Sequence Changes in an Antibody Fv Directed at the Nucleoid-Associated Protein KKB10_03120

The target is KKB10_03120, a bacterial nucleoid-associated protein, and the sequence used here may be one domain of it: MSMFNKLKEVKDMRDQAKQLQNQLSQESVMTSSEGGKINLVMDGNQTVVSLDINPELLTPDKKEELEKGLRNVFNEAVKKIQRVIAQKMQAGNFKMPNLG

The binder is an antibody Fv, made of a heavy-chain variable domain (HC) and a light-chain variable domain (LC), and its starting sequence is: VH: EVQLQESGPSLVKPSQTLSLTCSVTGDSITSGLLSWIRKFPGNKLEYMGYIFKDGVTRYHPSLKSRISITRDTSKNQHYLQLSSVTTEDTATYYCANNHLKYWGEGTLVTVSA VL: DIVLTQSPATLSVTPGDSVSLSCRASQSVYKALHWYQQKSHESPRLLIKYVSTLESGIPSRFSGSGSGTDFTLSINSVETEDFGMYFCQQDEVIPYTFGGGTKLEIK

Computed backbone of the complex, before any changes:
Amino acid sequence: MSMFNKLKEVKDMRDQAKQLQNQLSQESVMTSSEGGKINLVMDGNQTVVSLDINPELLTPDKKEELEKGLRNVFNEAVKKIQRVIAQKMQAGNFKMPNLG
Amino acid sequence: EVQLQESGPSLVKPSQTLSLTCSVTGDSITSGLLSWIRKFPGNKLEYMGYIFKDGVTRYHPSLKSRISITRDTSKNQHYLQLSSVTTEDTATYYCANNHLKYWGEGTLVTVSA
Amino acid sequence: DIVLTQSPATLSVTPGDSVSLSCRASQSVYKALHWYQQKSHESPRLLIKYVSTLESGIPSRFSGSGSGTDFTLSINSVETEDFGMYFCQQDEVIPYTFGGGTKLEIK
């Protein structure tokens, strides 16, 4: 295999990875915790695209509530986005890149 | 207590853009998330989309080409624009906050020639 | 889109009766299923979040159950103030969707 063919294969794989990332970024979920005081939006690449914390939780006496709420909202978002991705793959709604 | 109020014209002509304002008042805006929902004649509810406090939006796919949700955080106002309306867009429009716990009173918008 | 099918469409009862309202999802929404009440000329009111968690200020005669695709709202001993529309709503998958509603009316 020539050096030019190897470079083309690497470029093609990188382009396909970017295409998948772009598809995944169009999927999103929202979760909340602490009665709506903490809200998070996560995309299909598991990137947190938005986070909102009610300022009443930004005091020292609310530290444990904030920490618990953040763990809950993040972990729930990961589970939820994984379910959404799995459901779309099962339904054939993703353009899978050519891995072949 | 959080209070939301929709405002805007009650009559819009076909092919025009429907524009509504949601004003939010109260001691706590717990999420900075605002949703727009509409109720059609016949009691059908449709979730139109939301805007998060940093400007991130998500729209119903059937509306994606016609809808825009924006906000002005200094005025504590959120805006809905729906372009190219038809009589099928006649509905009562609501804004809602905090995972649909706090709702505005709703405003009826009629699309008619 | 996830379709939420509510049944019955109309339920006629006498105050004091106990009732159950059904919501069926076209695919699993896990526990991301919520119940709203809407009376004439009022905005929707959140009753139950995440299948079974009663919202603050809602009477204990309301309860919810189910998971996955089949969900139930129960009202023990309906009171005159309970008549109106009831909607289920899912927020598992965008677009979020509402059921078609069940009208609870006096017999």
């Amino acid at each position: 295999m020539s050096m030019f063919n190897k470079l083309k294969e690497v470029k093609d794989m990188r382009d396909q990875a970017k295409q998948l990332q772009n598809q995944l970024s169009q999927e999103s979920v929202m979760t909340s915790s602490e009665g709506g005081k903490i809200n998070l939006v996560m995309d299909g690449n598991q990137t947190v695209v938005s986070l909102d914390i009610n300022p009443e939780l930004l005091t020292p006496d609310k530290k444990e509530e904030l920490e618990k709420g953040l763990r809950n909202v993040f972990n729930e978002a990961v589970k939820k986005i994984q379910r959404v991705i799995a459901q779309k793959m099962q339904a054939g709604n993703f353009k899978m890149p050519n891995l072949g | 207590e959080v209070q939301l109020q929709e405002s805007g014209p009650s009559l819009v002509k076909p092919s025009q853009t429907l524009s509504l304002t949601c004003s939010v008042t109260g001691d706590s805006i717990t999420s900075g998330l605002l949703s727009w929902i509409r109720k059609f004649p016949g009691n059908k509810l449709e979730y139109m989309g939301y805007i998060f406090k940093d400007g991130v939006t998500r729209y119903h796919p059937s509306l994606k080409s016609r809808i825009s949700i924006t906000r002005d955080t200094s005025k504590n106002q959120h805006y809905l624009q729906l372009s190219s309306v038809t009589t099928e867009d006649t509905a009562t429009y609501y804004c809602a906050n905090n995972h649909l716990k706090y709702w505005g009173e709703g405003t009826l918008v009629t699309v008619s020639a | 889109d996830i379709v939420l099918t509510q049944s019955p469409a109309t339920l006629s009862v006498t105050p004091g009766d106990s009732v159950s309202l059904s919501c069926r999802a076209s695919q699993s929404v896990y526990k991301a299923l919520h119940w709203y009440q809407q009376k004439s000329h009022e905005s929707p009111r959140l009753l139950i979040k995440y299948v079974s968690t009663l919202e603050s200020g809602i009477p204990s005669r309301f309860s919810g159950s189910g998971s996955g695709t089949d969900f139930t709202l129960s009202i023990n001993s309906v009171e005159t103030e309970d008549f109106g529309m009831y909607f289920c709503q899912q927020d598992e998958v965008i677009p979020y969707t509402f059921g078609g509603g069940t009208k609870l009316e006096i017999k």

Residues are numbered sequentially along each chain, so antibody positions do not follow a standard antibody scheme. Both the structures and the binding changes described below are computed, the latter from the score that a structure prediction model gives each variant's interface; nothing here is measured.

The site on the target combines a strand surface with a helical one. The strand residues include Ser28, Met30, Ser32, Asn39, Val41, Val49, Ser50 and Asp52, a mixture of greasy and polar side chains with one acid. The helical part offers Lys80, Arg83 and Gln87, and is therefore largely basic and polar. In the starting model HC covers the strands. Leu33 of CDR-H1 lies against target Met30, while in CDR-H2 Phe52 spreads over Asn39, Val41, Ser50, Leu51 and Asp52, Lys53 forms a salt bridge with Asp52, and Asp54 and Arg58 hydrogen-bond to Ser50 and Ser28. His99 of CDR-H3 reaches Met30, Ser32 and Asn39. LC faces the helix, where Tyr30 lies on Arg83 and Glu92 pairs with the same arginine. Each round below changes the best design so far, called the reference, and is compared with it.

Round 1 introduces F52S in CDR-H2 of HC. The mutation is predicted to leave binding about the same, and the reference is unchanged. Phe52 covers five target residues in the reference, whereas Ser52 only grazes Val41 and Ser50. A small polar side chain cannot fill the space of an aromatic ring, so the contact is clearly reduced; why the prediction does not fall with it is not evident from the contacts.

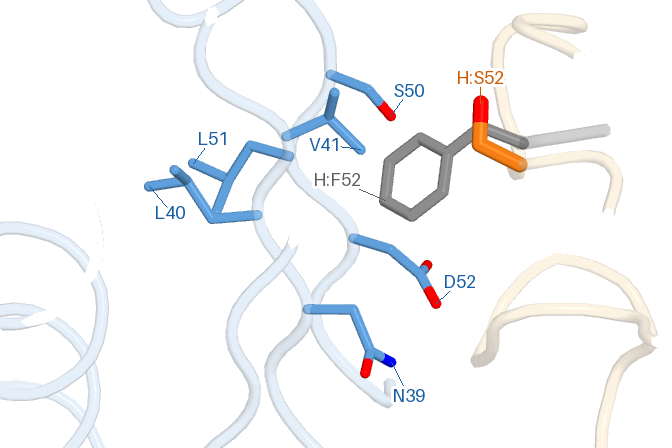
HC F52S with target residues Asn39, Val41, Ser50, Leu51 and Asp52; the old side chain is gray, the new one orange and the target blue. In every panel, a dashed line is a polar contact in that particular model; only those that persist from model to model count as bonds in the text.

Round 2 turns to CDR-L3 of LC with D91S. Binding is expected to stay level, and the reference stands. Asp91 hydrogen-bonds to target Lys80 through its backbone, and Ser91 keeps that same bond. Since the side chain is not what makes the contact, its loss of charge probably matters little.

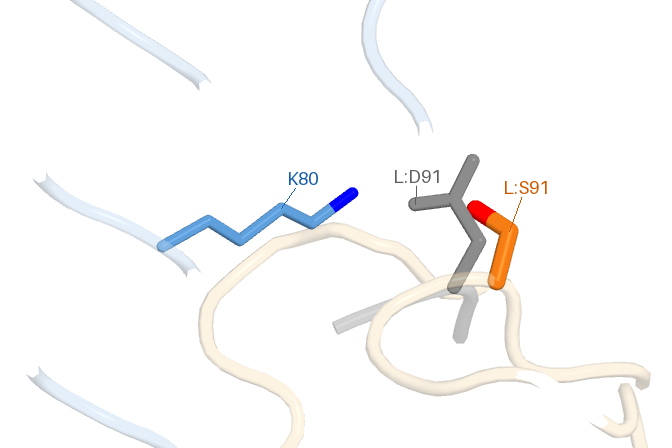
LC D91S beside target residue Lys80.

Round 3 makes the mutation K53I in CDR-H2 of HC. No real change in affinity is predicted, so the reference remains. Lys53 both touches target Asp52 and forms a salt bridge with it. Ile53 still rests against Asp52 but, having no charge, gives up the salt bridge. The retained contact may offset part of that loss.

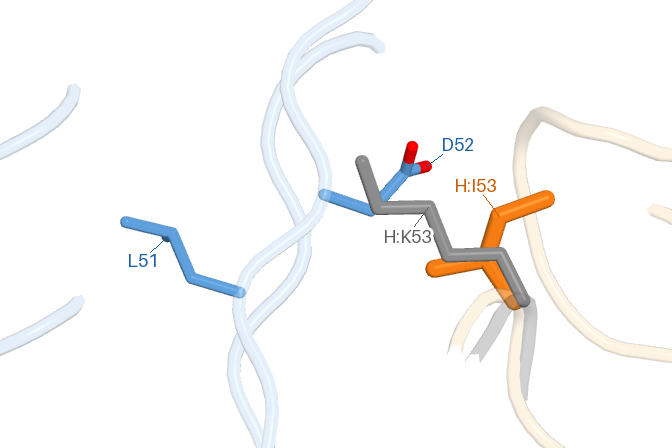
HC K53I near target residues Leu51 and Asp52.

Round 4 combines two LC mutations, S28T in CDR-L1 and Y96F in CDR-L3. Together they are predicted to be neutral for binding, and neither is carried forward. Ser28 has only a light contact with target Gln87, and Thr28 has the same. Tyr96 brushes Met30, a contact that Phe96 does not hold consistently. Both positions seem to lie at the margin of the interface in this model, which fits the flat result.

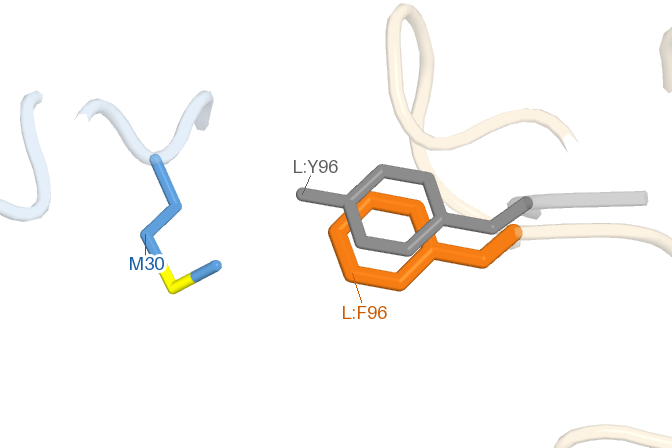
LC Y96F near target residue Met30.

Round 5 pairs F52Y with R58Q, both in CDR-H2 of HC. The pair is predicted to diminish binding, and the reference is kept. In the reference Phe52 covers the strand surface from Asn39 to Asp52, and Arg58 touches and hydrogen-bonds to Ser28. The model places neither Tyr52 nor Gln58 reliably, so the new contacts cannot explain the drop, nor can it be assigned to one mutation.

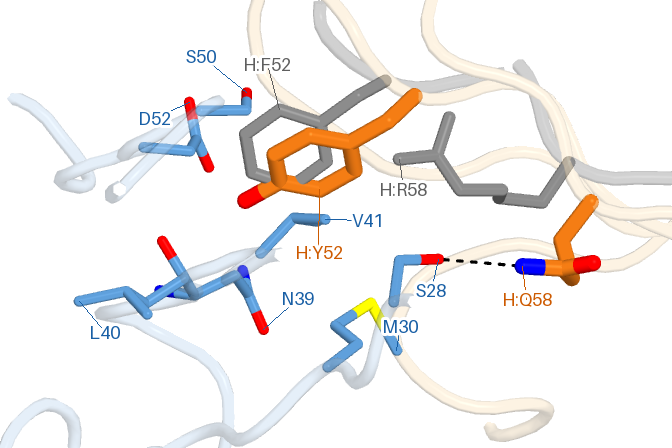
HC F52Y and R58Q with target residues Ser28, Asn39, Val41, Ser50 and Asp52.

Round 6 again contains F52Y, this time with Y50E, also in CDR-H2 of HC. Predicted binding is about equal to that of the reference, which does not change. Tyr50 lightly touches Ser28, Met30 and Val41, and Glu50 has no consistent target contact. Tyr52 lies on Val41 and Ser50 only, a smaller footprint than that of Phe52. Hydrogen bonds from HC Asp54 to Ser50 and from HC His99 to Asn39 also disappear. With so much lost, the level prediction is not explained by the contacts.

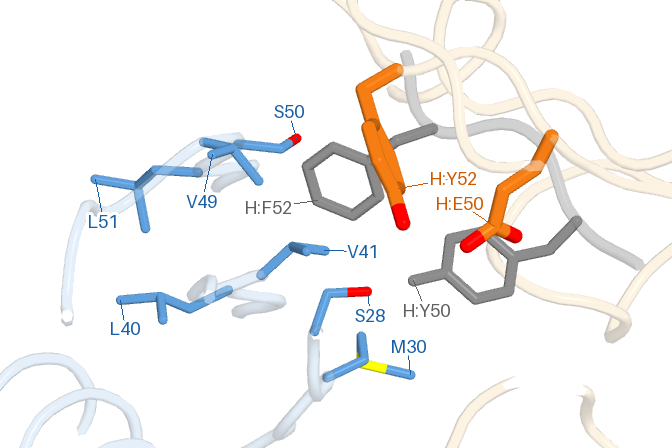
HC F52Y and Y50E with target residues Ser28, Met30, Val41 and Ser50.

Round 7 returns to CDR-L3 of LC with Y96N. It is expected to make little difference to affinity, and the reference holds. The slight contact between Tyr96 and target Met30 is gone, since Asn96 makes no consistent contact. Elsewhere LC Val93 comes to rest on Val84 of the target helix, a greasy pairing that may compensate.

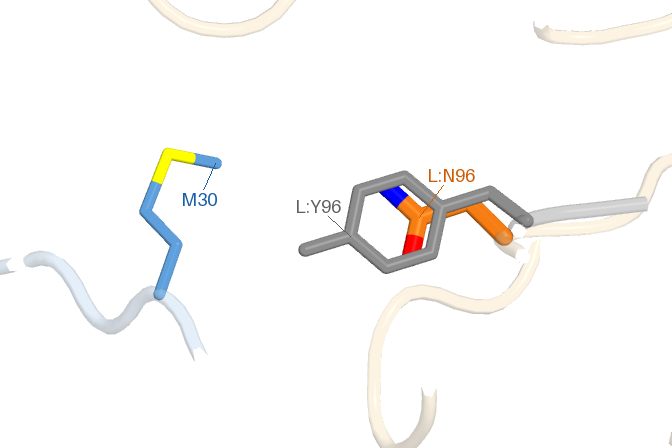
LC Y96N near target residue Met30.

Round 8 places a larger side chain in CDR-H2 of HC through V56Y. This mutation is predicted to boost binding, and the design carrying it becomes the reference. Val56 only skims Val49 and Ser50, while Tyr56 lies firmly across Val41, Val49 and Ser50. The likely reason is the size of the aromatic ring, which covers more of this partly greasy strand surface. Other contacts shift as well. HC Phe52 now reaches Met30, the side chain of HC Arg58 bonds to the backbone of Gln26, and the backbone of LC Ser28 bonds to Gln87, while the salt bridge between HC Lys53 and Asp52 is lost.

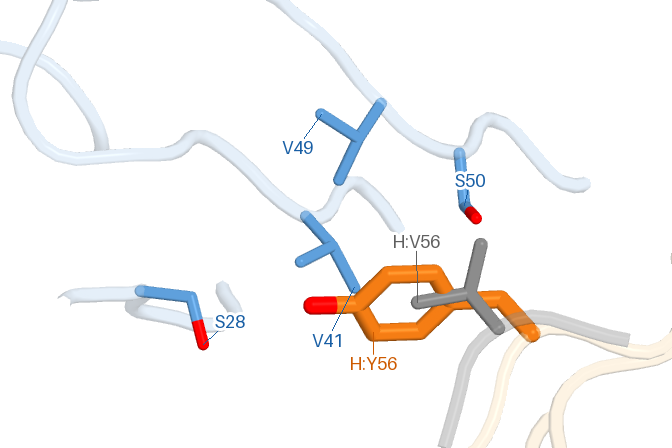
HC V56Y against target residues Val41, Val49 and Ser50.

Round 9 joins L33K in CDR-H1 with F52W in CDR-H2, both in HC. The two together are predicted to reduce affinity sharply, and the reference stays in place. Leu33 sits on Met30 in the reference, and Phe52 covers Met30, Asn39, Val41 and Ser50. Neither Lys33 nor Trp52 has a dependable position in the model. A charged lysine is a poor match for the greasy Met30, which may contribute, but the separate effects of the two mutations are not resolved.

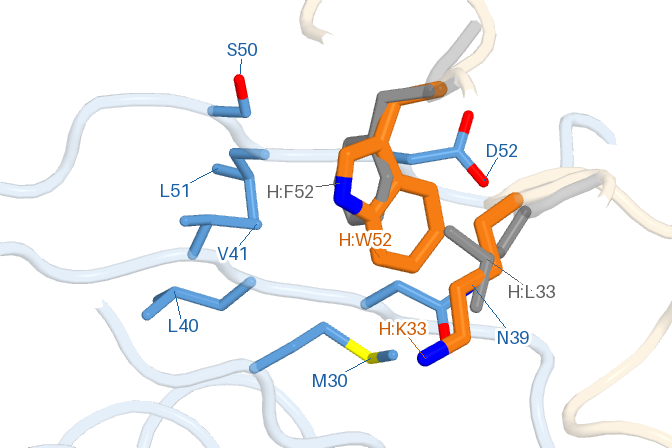
HC F52W and L33K, with the variant laid onto the earlier design's pose, near target residues Met30, Asn39, Val41 and Ser50.

Round 10 changes one basic residue for another in CDR-H2 of HC, K53R. It is expected to enhance affinity, and R53 joins Y56 in the reference. Since round 8, Lys53 has had only a faint contact with Asp52. Arg53 lies against this acid and forms a salt bridge with it, and the pairing of opposite charges plausibly accounts for the gain. HC Tyr50 also settles on Met30.

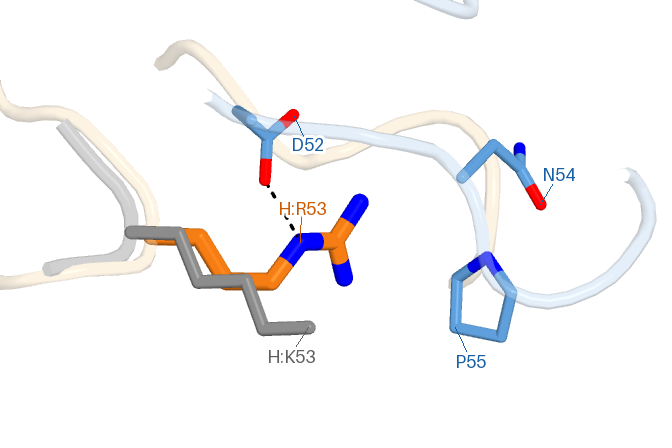
HC K53R near target residues Asp52, Asn54 and Pro55.

Round 11 makes two changes in CDR-H2 of HC, D54N and R58K. The pair is predicted to improve binding, and both mutations enter the reference. Asp54 has one hydrogen bond, to Ser50. Asn54 keeps it and adds a side-chain bond to the backbone of Leu51 and a backbone bond to Asp52. Lys58 preserves the bond to Ser28 that Arg58 makes. Removing a negative charge close to Asp52 may help, though the two mutations are never separated. Nearby, HC Phe52 regains Asp52 and HC Arg53 reaches Pro55, while the backbone bond from HC Ile29 to Asn54 is lost.

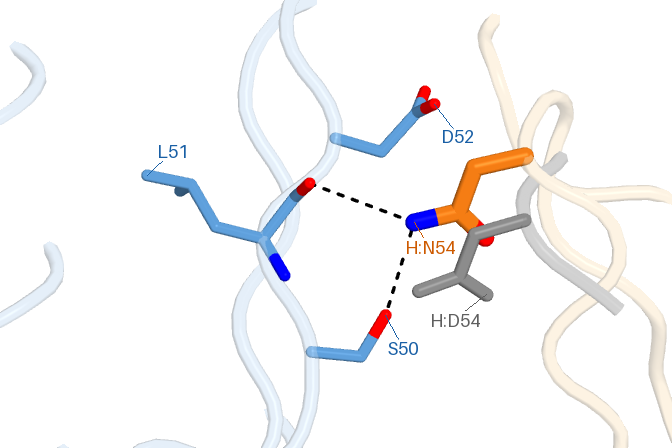
HC D54N with target residues Ser50, Leu51 and Asp52.

Round 12 puts a polar residue in CDR-H1 of HC with L33N. Binding is predicted to fall steeply, and the reference is retained. Leu33 lies against Met30, whereas Asn33 has only slight contact with Met30 and Asn39. As this is a single mutation, the drop belongs to it, and the probable cause is that a polar side chain replaces a greasy one beside methionine.

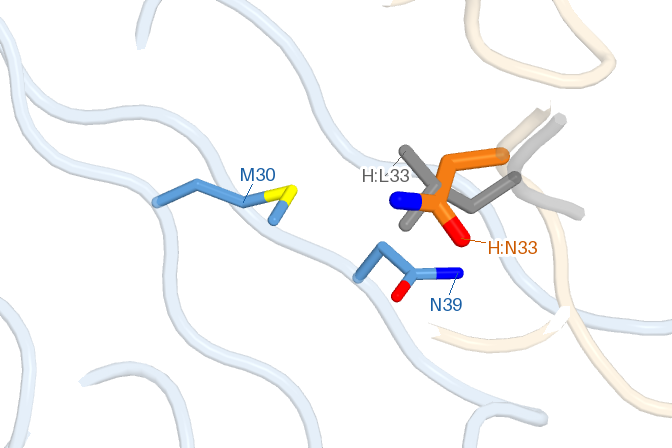
HC L33N beside target residues Met30 and Asn39.

Round 13 combines Y50S and R53H in CDR-H2 of HC. A large loss of affinity is predicted for the pair, so the reference is not altered. Tyr50 rests on Met30, and the small Ser50 of the binder has no consistent contact there. Arg53 reaches Pro55, while His53 just meets Asp52. LC Tyr96 moves onto Met30, evidently without making up for the rest. Lost side-chain bulk is a reasonable explanation, but the share of each mutation remains unknown.

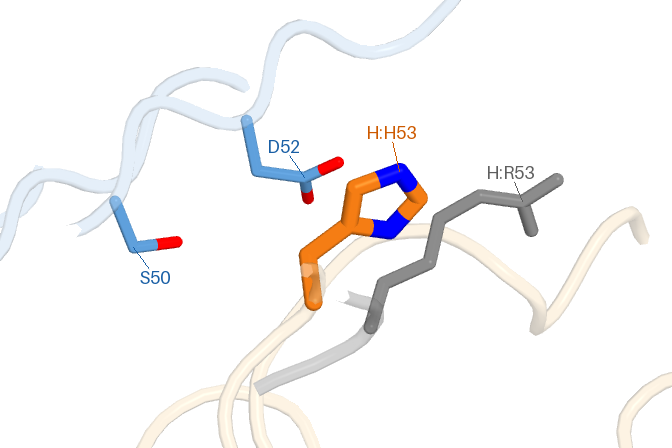
HC R53H with target residues Ser50 and Asp52, the old binder being laid onto the new pose.

Round 14 introduces H99R in CDR-H3 of HC. The prediction shows essentially no shift in binding, and His99 remains in the reference. Arg99 keeps the contact with Met30 and the hydrogen bond to Ser32, but not the bond to Asn39. It also brings a positive charge close to target Lys80, and this repulsion may cancel any benefit of the longer side chain.

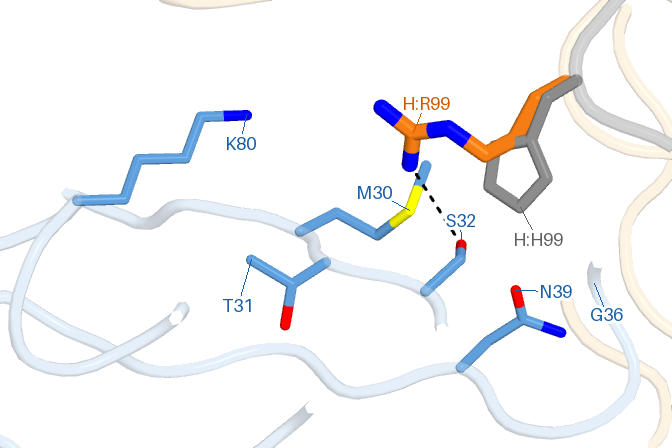
HC H99R with target residues Met30, Ser32, Asn39 and Lys80.

Round 15 removes a hydroxyl group from CDR-H2 of HC with Y56F. Affinity is expected to be much the same, and Tyr56 stays in the reference. Phe56 covers Val41, Val49 and Ser50 just as Tyr56 does, which suggests that the ring matters more here than the hydroxyl. The hydrogen bond from LC Gln27 to Gln87 is absent from this model, with no visible effect on the prediction.

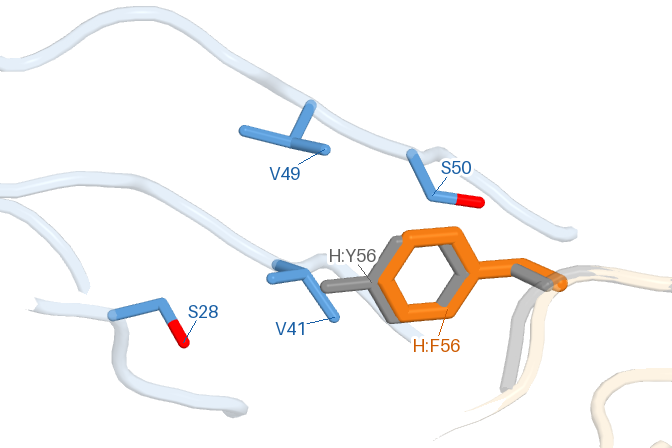
HC Y56F against target residues Val41, Val49 and Ser50.

Round 16 brings together L33V in CDR-H1 and H99N in CDR-H3, both in HC. This combination is predicted to strengthen binding, and both mutations pass into the reference. Val33 stays on Met30, as Leu33 does, and also touches Asn39. Asn99 keeps the hydrogen bond to Ser32 but gives up the other contacts of His99. HC Thr30 now lies on Gly36 and Lys37, and the backbone bond from HC Ile29 to Asn54 returns, although HC Arg53 leaves Pro55. The smaller side chains may allow a closer fit, but which mutation contributes more is not known.

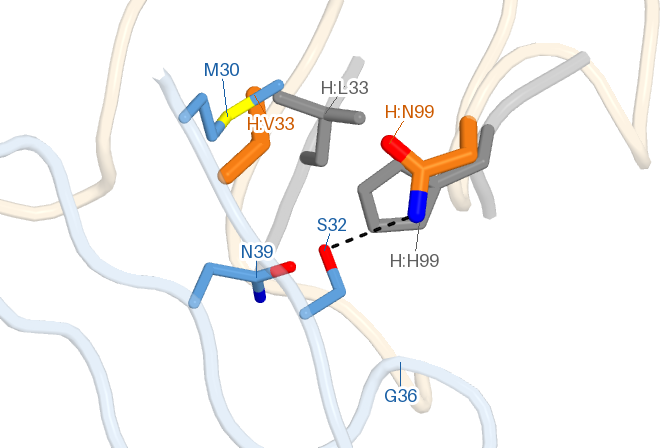
HC H99N and L33V with target residues Met30, Ser32 and Asn39.

Round 17 takes the hydroxyl from CDR-L1 of LC with Y30F. The mutation is predicted to be neutral, and the reference keeps Tyr30. Both Tyr30 and Phe30 lie on Arg83 of the target helix. The aromatic ring, common to the two, is probably what serves this contact.

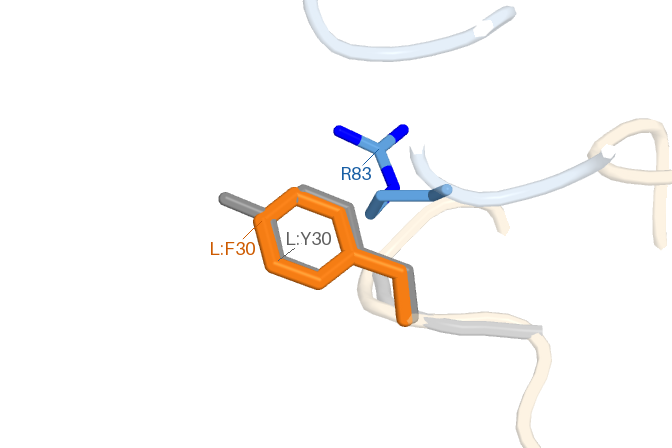
LC Y30F beside target residue Arg83.

Round 18 enlarges CDR-H1 of HC with V33F and adds F52Y in CDR-H2. Together they are expected to weaken binding greatly, and neither is adopted. Val33 touches Met30 and Asn39, and Phe52 spans Met30, Asn39, Val41, Ser50, Leu51 and Asp52. The model settles on no trustworthy position for Phe33 or Tyr52. Crowding by the bulkier residue at position 33 is possible, but the contacts cannot confirm it, and the pair is not separated.

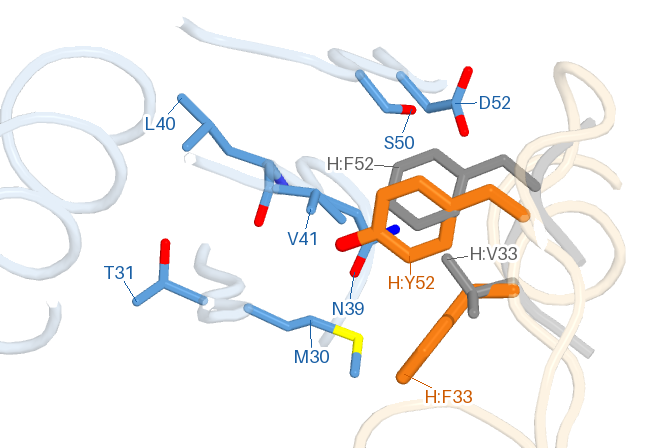
HC F52Y and V33F with target residues Met30, Asn39, Val41, Ser50 and Asp52.

The best design overall is thus the one formed in round 16. It carries six mutations, all in HC: L33V, K53R, D54N, V56Y, R58K and H99N. LC is the same as at the start. Binding is predicted to be far better than that of the starting design, and the model is confident of the interface. The sequence is: VH: EVQLQESGPSLVKPSQTLSLTCSVTGDSITSGVLSWIRKFPGNKLEYMGYIFRNGYTKYHPSLKSRISITRDTSKNQHYLQLSSVTTEDTATYYCANNNLKYWGEGTLVTVSA VL: DIVLTQSPATLSVTPGDSVSLSCRASQSVYKALHWYQQKSHESPRLLIKYVSTLESGIPSRFSGSGSGTDFTLSINSVETEDFGMYFCQQDEVIPYTFGGGTKLEIK

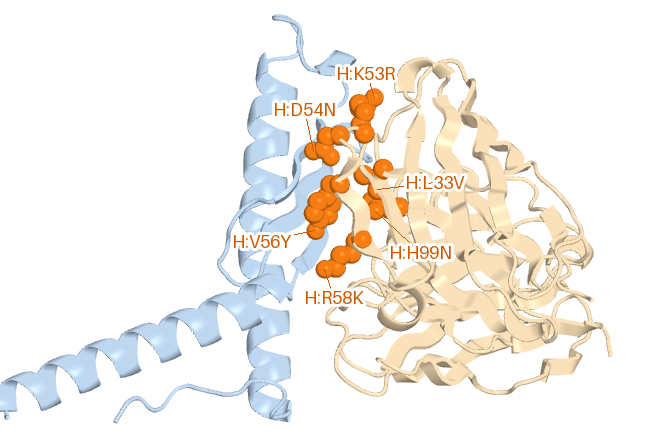
The whole final complex, with the target in pale blue, the binder in pale orange and the side chains that differ from the start as orange spheres.

Taken together, the predictions favor a binder whose heavy chain carries most of the strand surface. Position 33 of HC needs a compact greasy side chain against Met30. Leucine and valine both serve, asparagine is costly by itself, and lysine and phenylalanine appear only in pairs that do badly. Position 56 favors a flat aromatic ring over Val41, Val49 and Ser50, with or without a hydroxyl.

Position 53 faces Asp52, and arginine suits it best among the residues seen. The charge is not an absolute need, since isoleucine is neutral in the starting design, and histidine is seen only beside Y50S. Asparagine at 54 and lysine at 58 keep hydrogen bonds to Ser50 and Ser28, but their benefit is established only as a pair. At position 99, asparagine is favored together with V33, and an added positive charge near Lys80 brings nothing.

Position 52 calls for caution. Phenylalanine makes the broadest contact in the final model, yet serine is neutral at the start. Tyrosine gives mixed results and tryptophan a poor one, always alongside another mutation. Tyr50 likewise reaches Met30 and Val41 in the final model, but its replacements are never examined alone.

On the helix, LC supplies an aromatic ring at position 30 and an acid at position 92 for Arg83, although Glu92 is never varied. Position 91 works through its backbone and tolerates serine, and position 96 tolerates several residues. What the predictions advise against most clearly is a polar side chain facing Met30.